An alanine, the first of three in a row at the end of a helix, marks the site considered here on a bacterial P-II family nitrogen regulator. Around it lie further small side chains, several glutamates and a loop bearing an arginine and a lysine. The binder is a nanobody, numbered sequentially along its chain rather than by an antibody scheme.

Target sequence: MKKIEAVIKPFKIDDVKDALGEMGIDGMTITEVKGHGRQKGHTELYRGAEYVVDFVPKVKIEMVVSEERVEEAVQAICAAARTGKVGDGKIFISPVEQVIRIRTGERDQDAI

Starting nanobody: EVQLVESGGGLVQAGGSLRLSCVASGIDISGTAMAWYRQPPGNERDWVATIFLKYTNYADSVKGRFTVSRDNAKNTLYLQMNSLEPEDTATYYCWDERNKIWGQGTLVTVSS

Computed backbone of the complex, before any changes:
């Protein structure tokens, strides 16, 4: 099993949710975050002046999927979140050792 | 092996329409994220449109004018381009997101 964490532009959240829903992925968690990178909000001042860099609002969407669904989920997220401009975000994929549904005690494949 | 072949490019007057085709061989495009990119003369490739399953997504510069679609029976990706502008002049490329394969491109020239 893999955890997928996608950090994306906030206005793309509904598009990503819809794309994942098309493939039957409905269980996801959303966190509002702020990112710092090469996107607009990065301010450079001329020599000798204070350097100001702004954090930009982002959304982190996370879900756990079976190994065989990872590539399809990545394609869905990329297709939905892309604008072609800087700041489109990144997807992080990490292994998950166990999943436990709190209500029922179901484990792993039965809990997702 | 996997091959993508674009066609349908040509010279068209501003305000006109063209339909590009991308015939795929060696893969089944129905389950793969497919995209159109374009490279204006002297510039880098820019993302234009993506299709994955039923989901479609477009660059802002073409939204409302271009429509991406596919015919799974013909294993062919399409780009319908309406209300063409001189800024749409570029070589258009078909892209397979999973296999990371480009077509050879088809040139579209829009005259004012």
């Amino acid at each position: 099993m893999k955890k997928i964490e996608a950090v994306i532009k906030p206005f793309k959240i509904d598009d990503v949710k819809d794309a994942l829903g098309e493939m039957g992925i409905d269980g996801m968690t959303i966190t509002e975050v702020k990112g710092h990178g090469r996107q607009k909000g990065h301010t450079e001042l001329y020599r000798g002046a204070e350097y100001v860099v702004d954090f930009v609002p982002k959304v982190k969407i996370e879900m756990v999927v079976s190994e065989e669904r990872v590539e399809e989920a990545v394609q869905a997220i990329c297709a939905a979140a892309r604008t072609g401009k800087v700041g489109d975000g990144k997807i992080f994929i990490s292994p998950v050792e166990q999943v436990i549904r709190i209500r029922t005690g179901e484990r792993d494949q039965d809990a997702i | 092996e996997v091959q993508l072949v674009e066609s349908g490019g040509g010279l068209v007057q501003a305000g006109g329409s063209l339909r590009l085709s991308c015939v795929a061989s060696g893969i089944d495009i129905s389950g793969t994220a497919m995209a159109w990119y374009r490279q204006p003369p002297g510039n880098e490739r820019d993302w234009v449109a993506t299709i994955f399953l039923k989901y479609t997504n477009y660059a802002d510069s073409v939204k409302g004018r271009f429509t991406v679609s596919r015919d799974n029976a013909k294993n062919t990706l399409y780009l319908q381009m309406n209300s063409l502008e001189p800024e749409d002049t570029a070589t258009y490329y078909c892209w397979d997101e999973r296999n990371k394969i480009w077509g050879q491109g088809t040139l579209v020239t829009v005259s004012s």

Every structure here is computed, and every verdict on binding comes from those models, not from measurement. Each mutant is built on the best design so far, called the reference, and compared with it. The first reference is the starting nanobody, which the modelling cannot place reliably on the target. All substitutions are in the binder.

What does G31Q, which gives a CDR1 glycine a polar side chain, do to binding?

Result: It is predicted to impair binding. Neither version docks convincingly, so the comparison is uncertain and no contact explains it. The reference keeps G31.

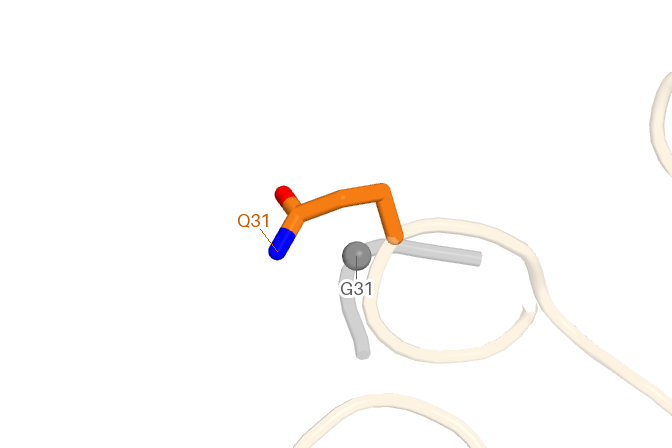
G31Q has no target residue near enough to draw; in the close-ups, old side chains are gray, new ones orange and target residues blue. Only one of the repeated predictions is pictured each time, with dashes for its possible hydrogen bonds; the description keeps to bonds found in a majority of the models.

How does F52R, in CDR2, compare with the reference?

Result: The modelled interaction gets weaker. An aromatic ring gives way to a flexible positive side chain, but without a trustworthy pose the cause is unknown. F52 stays.

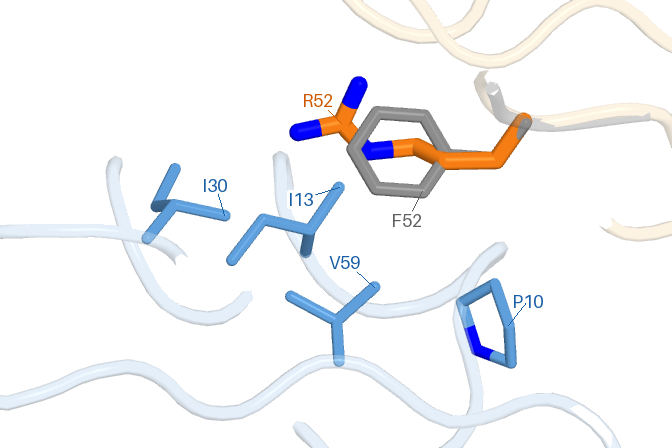
F52R with target P10, I13, I30 and V59, the old binder superimposed on the new pose.

What happens with F52H/E97D, which changes CDR2 and CDR3 together?

Result: The pair is predicted to weaken binding and is dropped. It makes the ring more polar and shortens an acidic side chain. Placement remains uncertain, and the two effects cannot be separated.

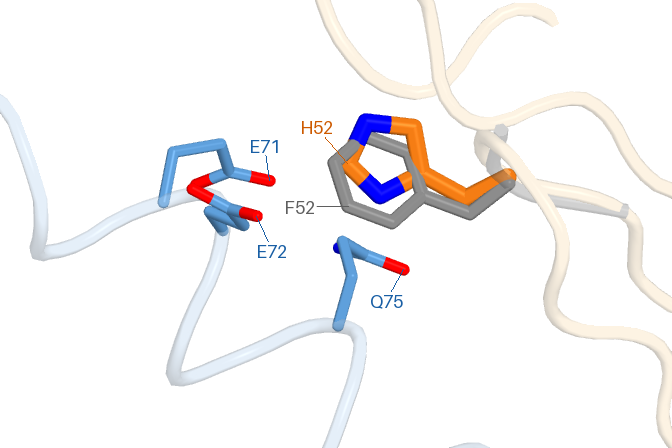
F52H with target E71, E72 and Q75, the old binder overlaid on the new pose.

What follows from F52D/K54N, which makes CDR2 more negative?

Result: Weaker binding is predicted. The loop loses a ring and a positive charge while gaining an acid, and there is still no dependable interface to interpret. The reference is unchanged.

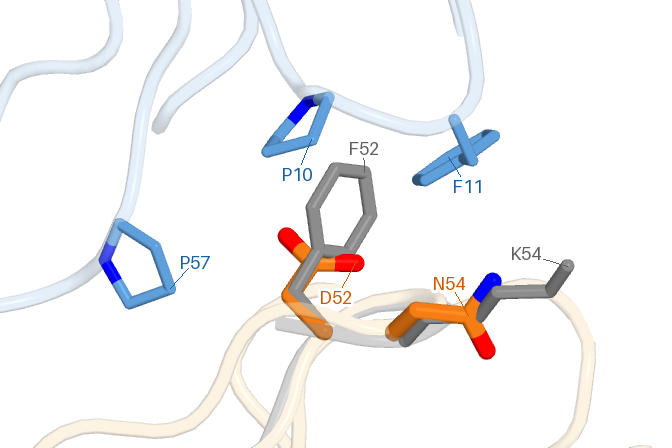
F52D/K54N with target P10, F11 and P57, the old binder superimposed on the new pose.

How does the nonpolar replacement F52L fare?

Result: F52L is predicted to impair binding. Phenylalanine outperforms each replacement tried, which hints that its large ring is useful, though all these comparisons rest on doubtful poses. It is retained.

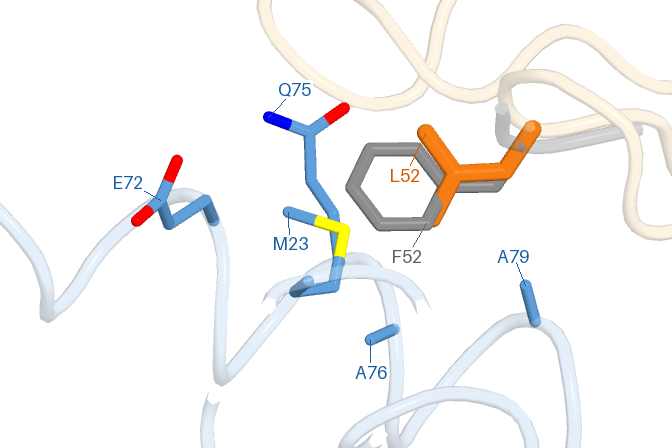
F52L with target M23, E72, Q75, A76 and A79.

What is the effect of T50I/T56L, which makes two CDR2 threonines nonpolar?

Result: The modelled interaction gets much stronger, and this mutant becomes the reference. A credible pose now appears, with the binder's I50 resting against target A79, while L56 makes no consistent contact with the target. Isoleucine branches like threonine but lacks the hydroxyl, which plausibly suits an alanine's methyl group. Neither substitution is tested alone, however, and L56 could help indirectly by shaping the loop.

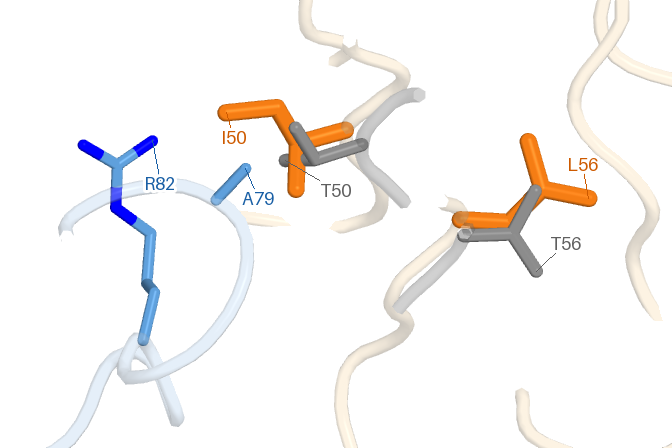
T50I/T56L with target A79 and R82.

What does L53R, which adds a positive charge to CDR2, do?

Result: It is predicted to improve binding and is carried forward. Leucine only grazes target E72, whereas arginine forms a salt bridge with it. The likely gain comes from giving that carboxylate a partner with both reach and opposite charge.

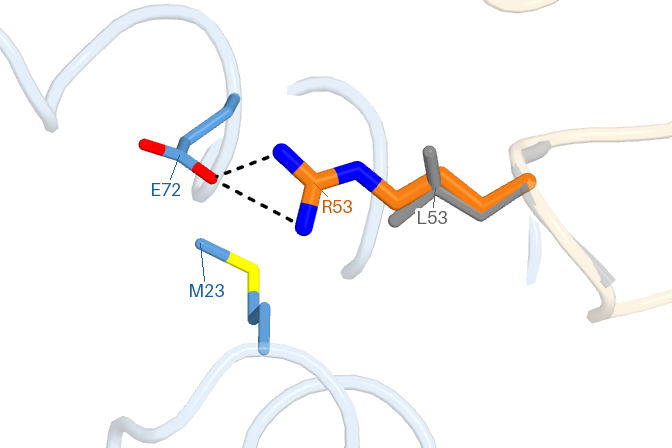
L53R with target M23 and E72.

How does R53Y/R98L, which removes an arginine from both CDR2 and CDR3, compare?

Result: The modelled interaction gets weaker, so both arginines stay. Y53 lies against target M23 and E72 and hydrogen-bonds to E72, but the salt bridge is gone. L98 leans on target E71 as R98 does. Elsewhere, the binder's Y55 loses its hydrogen bond to target D15. The lost polar contacts may account for the decline, though this mutant cannot apportion it between the substitutions.

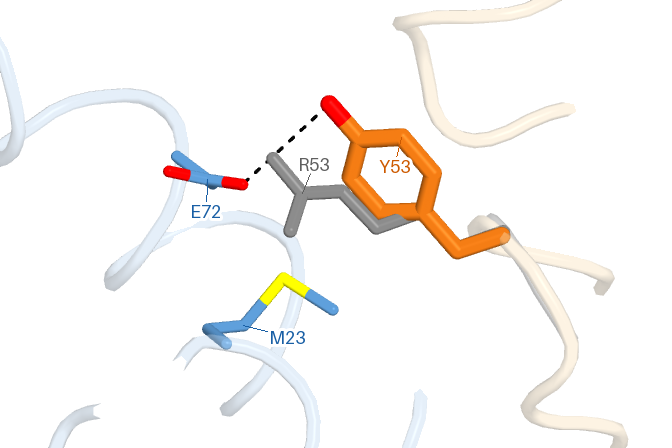
R53Y with target M23 and E72.

What comes of T32K/I50L, a lysine in CDR1 and an isomer swap in CDR2?

Result: This pair is predicted to weaken binding sharply and is discarded. The binder's T32 hydrogen-bonds to target Q75, whereas K32 finds no stable partner. L50 still meets target A79, and the binder's F52 now does too, but the bond from Y55 to target D15 disappears. A short hydroxyl side chain may fit beside Q75 better than a long charged one, although the altered branching at position 50 could also be costly.

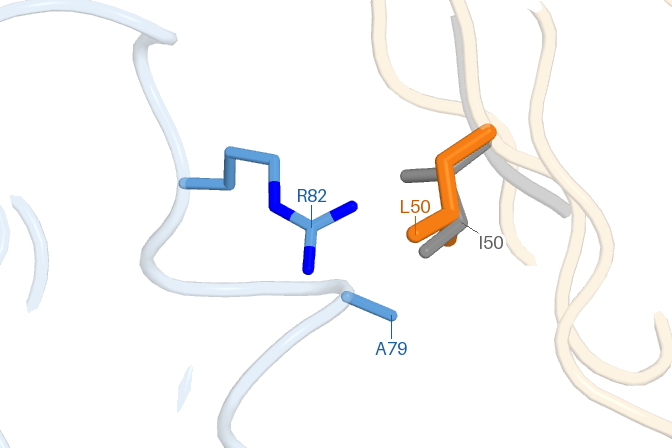
I50L with target A79 and R82.

What happens when G31D/I50K places an acid in CDR1 and a base in CDR2?

Result: Predicted binding is greatly impaired, and the mutant is set aside. It can no longer be docked with confidence. In the reference, G31 has no lasting target contact, while I50 sits on target A79. A charge against that nonpolar spot is the likelier problem, but the aspartate's share is unknown.

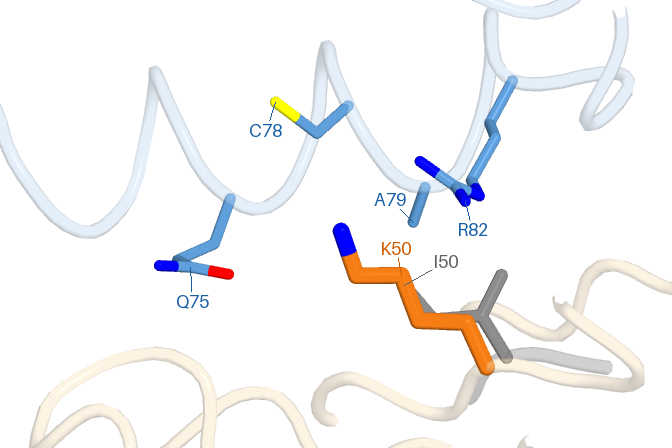
I50K with target Q75, C78, A79 and R82.

How does R53N/Y55G, which shrinks two CDR2 side chains, fare?

Result: Predicted binding is about the same, and the reference stands. N53 only brushes target E72, giving up the salt bridge. G55 scarcely reaches target E22, and lacks the tyrosine's hydrogen bond to D15 and its packing against A19, A79 and A80. The contacts do not explain why so much can go at no evident cost. One possibility is that removing the bulky ring offsets the loss of the arginine.

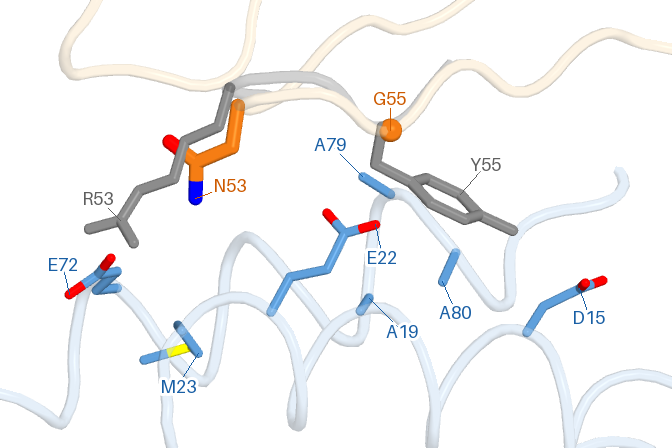
R53N/Y55G with target D15, A19, E22, M23, E72, A79 and A80.

What does G31P, which stiffens the CDR1 backbone, do?

Result: The modelled interaction hardly changes, and G31 is kept. Neither glycine nor proline engages the target consistently, and the loop seems to tolerate the restriction.

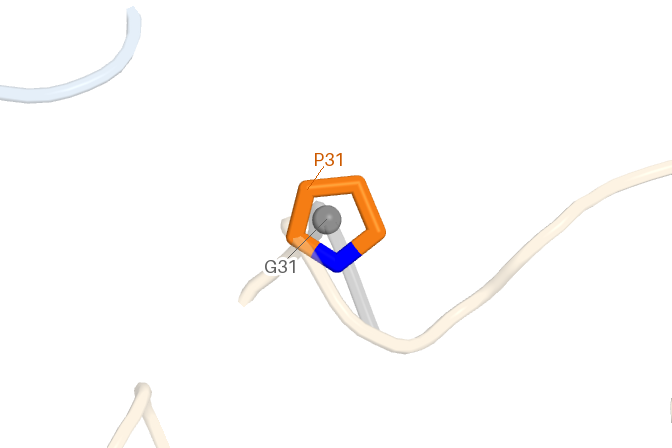
G31P, with no target residue close enough to be shown.

What is the effect of Y55T, a smaller hydroxyl-bearing residue in CDR2?

Result: It is predicted to strengthen binding, giving a new reference. Threonine keeps the packing against target A79 and A80 but gives up the contacts with A19 and D15. Meanwhile the binder's R53 gains contact with target E22 and M23, including a salt bridge to E22. A compact side chain may let the loop settle more favorably over the alanines, so that a neighbor gains what tyrosine's removal costs.

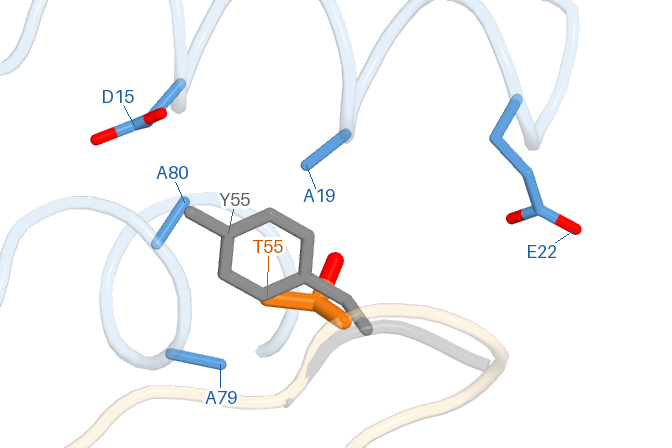
Y55T with target D15, A19, E22, A79 and A80.

How does T55H, a polar ring at the same position, compare?

Result: The modelled interaction gets weaker, so T55 remains. Histidine touches target A19 and A80 but leaves A79, and the binder's R53 loses both its packing and its salt bridge with target E22. Since tyrosine also trails threonine, a rigid ring probably fits this spot poorly.

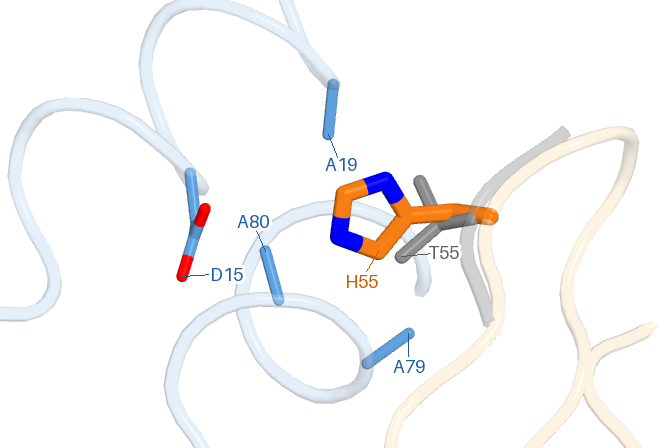
T55H with target D15, A19, A79 and A80.

And what of T55I, which keeps the branching and removes the hydroxyl?

Result: Little change in binding is predicted, and threonine is retained. Isoleucine covers more of the target, meeting A19 and A76 as well as A79 and A80. The binder's R53 gains packing against target E72 but loses M23 and E22, salt bridge included. These changes may cancel. The common feature of threonine and isoleucine is a compact, branched shape, so the hydroxyl appears dispensable.

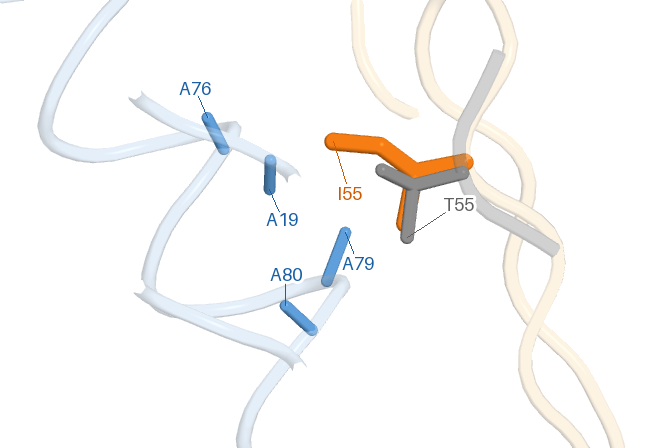
T55I with target A19, A76, A79 and A80.

What happens with K54F, which trades a CDR2 charge for an aromatic ring?

Result: The modelled interaction is about as strong as before, and K54 stays. Both side chains lie against target E22, suggesting that this contact needs no positive charge. The binder's R53 loses its salt bridge to target E72 without an evident net penalty.

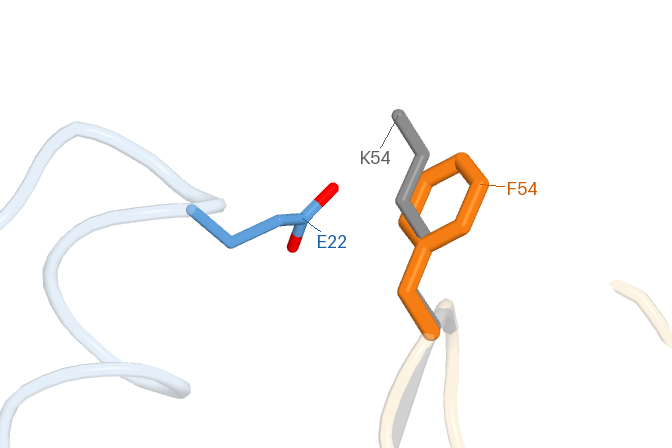
K54F with target E22.

How does the CDR3 substitution R98L fare on its own?

Result: It leaves predicted binding essentially unchanged and is not adopted. Leucine and arginine both rest against target E71, so the charge seems to add little. This points to R53Y as the likelier cause of the decline in R53Y/R98L, though the reference has changed since then.

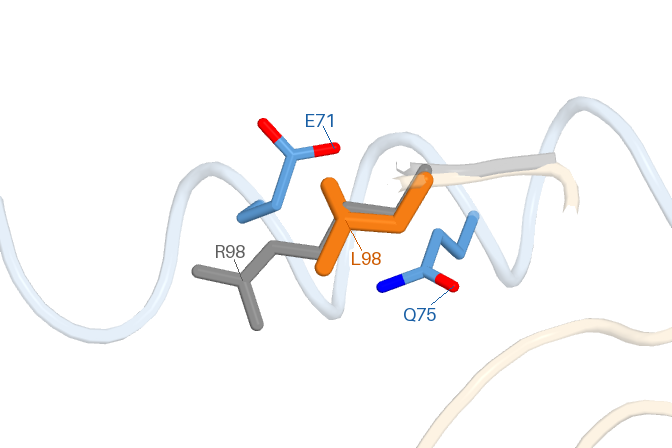
R98L with target E71 and Q75.

What does G31R, a long positive side chain in CDR1, do?

Result: No appreciable shift in binding is predicted, and glycine stays. Either residue only skims target Q75. Together with the proline mutant, this suggests that position 31 is peripheral once the binder is docked.

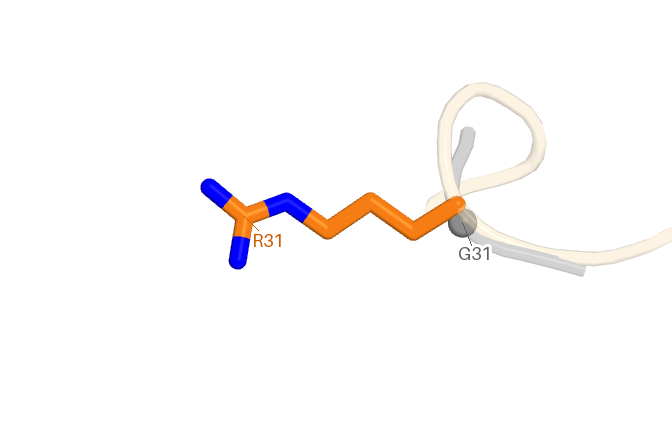
G31R, with no target residue within drawing range.

What follows from N57Y, which exchanges a CDR2 amide for a phenol ring?

Result: N57Y is predicted to impair binding severely and is rejected. The binder's N57 hydrogen-bonds to the backbone of target A79 and R82, where the helix runs into a loop. With tyrosine, no reliable pose remains. Backbone partners offer little flexibility, so a small amide probably meets a geometry that the larger ring cannot.

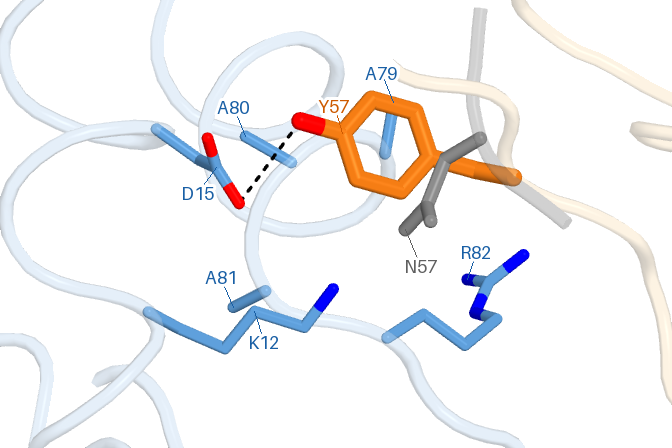
N57Y with target K12, D15, A79, A80, A81 and R82.

The best design overall carries T50I/L53R/Y55T/T56L. It is predicted to bind far more strongly than the starting nanobody, and its interface is modelled with confidence.

Final nanobody: EVQLVESGGGLVQAGGSLRLSCVASGIDISGTAMAWYRQPPGNERDWVAIIFRKTLNYADSVKGRFTVSRDNAKNTLYLQMNSLEPEDTATYYCWDERNKIWGQGTLVTVSS

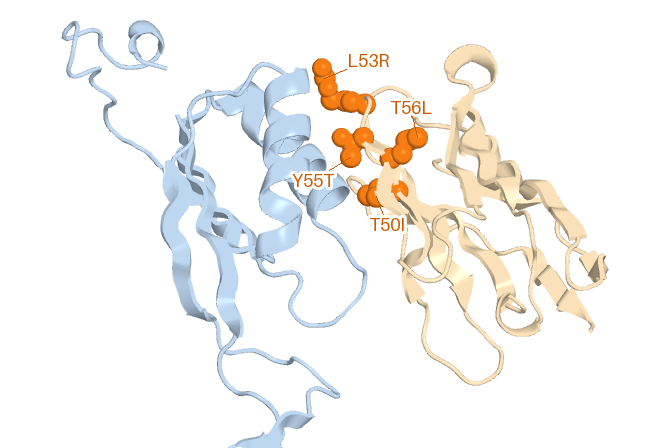
The whole final complex, with the target pale blue, the binder pale orange and the side chains that differ from the start as orange spheres.

For this target, the predictions favor a CDR2 that fits closely over the alanine-rich helix end. Binder position 50 suits isoleucine against target A79, position 55 suits compact, branched threonine or isoleucine over A79 and A80, and position 57 suits asparagine bonded to the backbone of A79 and R82. The ring of the binder's F52 lies on target E72, Q75 and A76. Arginine is favored at position 53, where it can pair with target E22 and E72, although neither salt bridge appears indispensable.

Around this core, the binder's T32 side chain and A33 backbone hydrogen-bond to target Q75. Framework W47 packs against target R82, T83 and G84, while the binder's D60 and E97 form salt bridges with target K85 and R82, respectively. These supporting contacts are modelled but never tested singly. Binder positions 31, 54 and 98 tolerate the single substitutions tried in the docked designs.

The predictions argue against rings at binder positions 55 and 57 and, less firmly, against replacing F52. On the evidence of paired substitutions only, they also discourage lysine at 32, lysine or leucine at 50 and tyrosine at 53.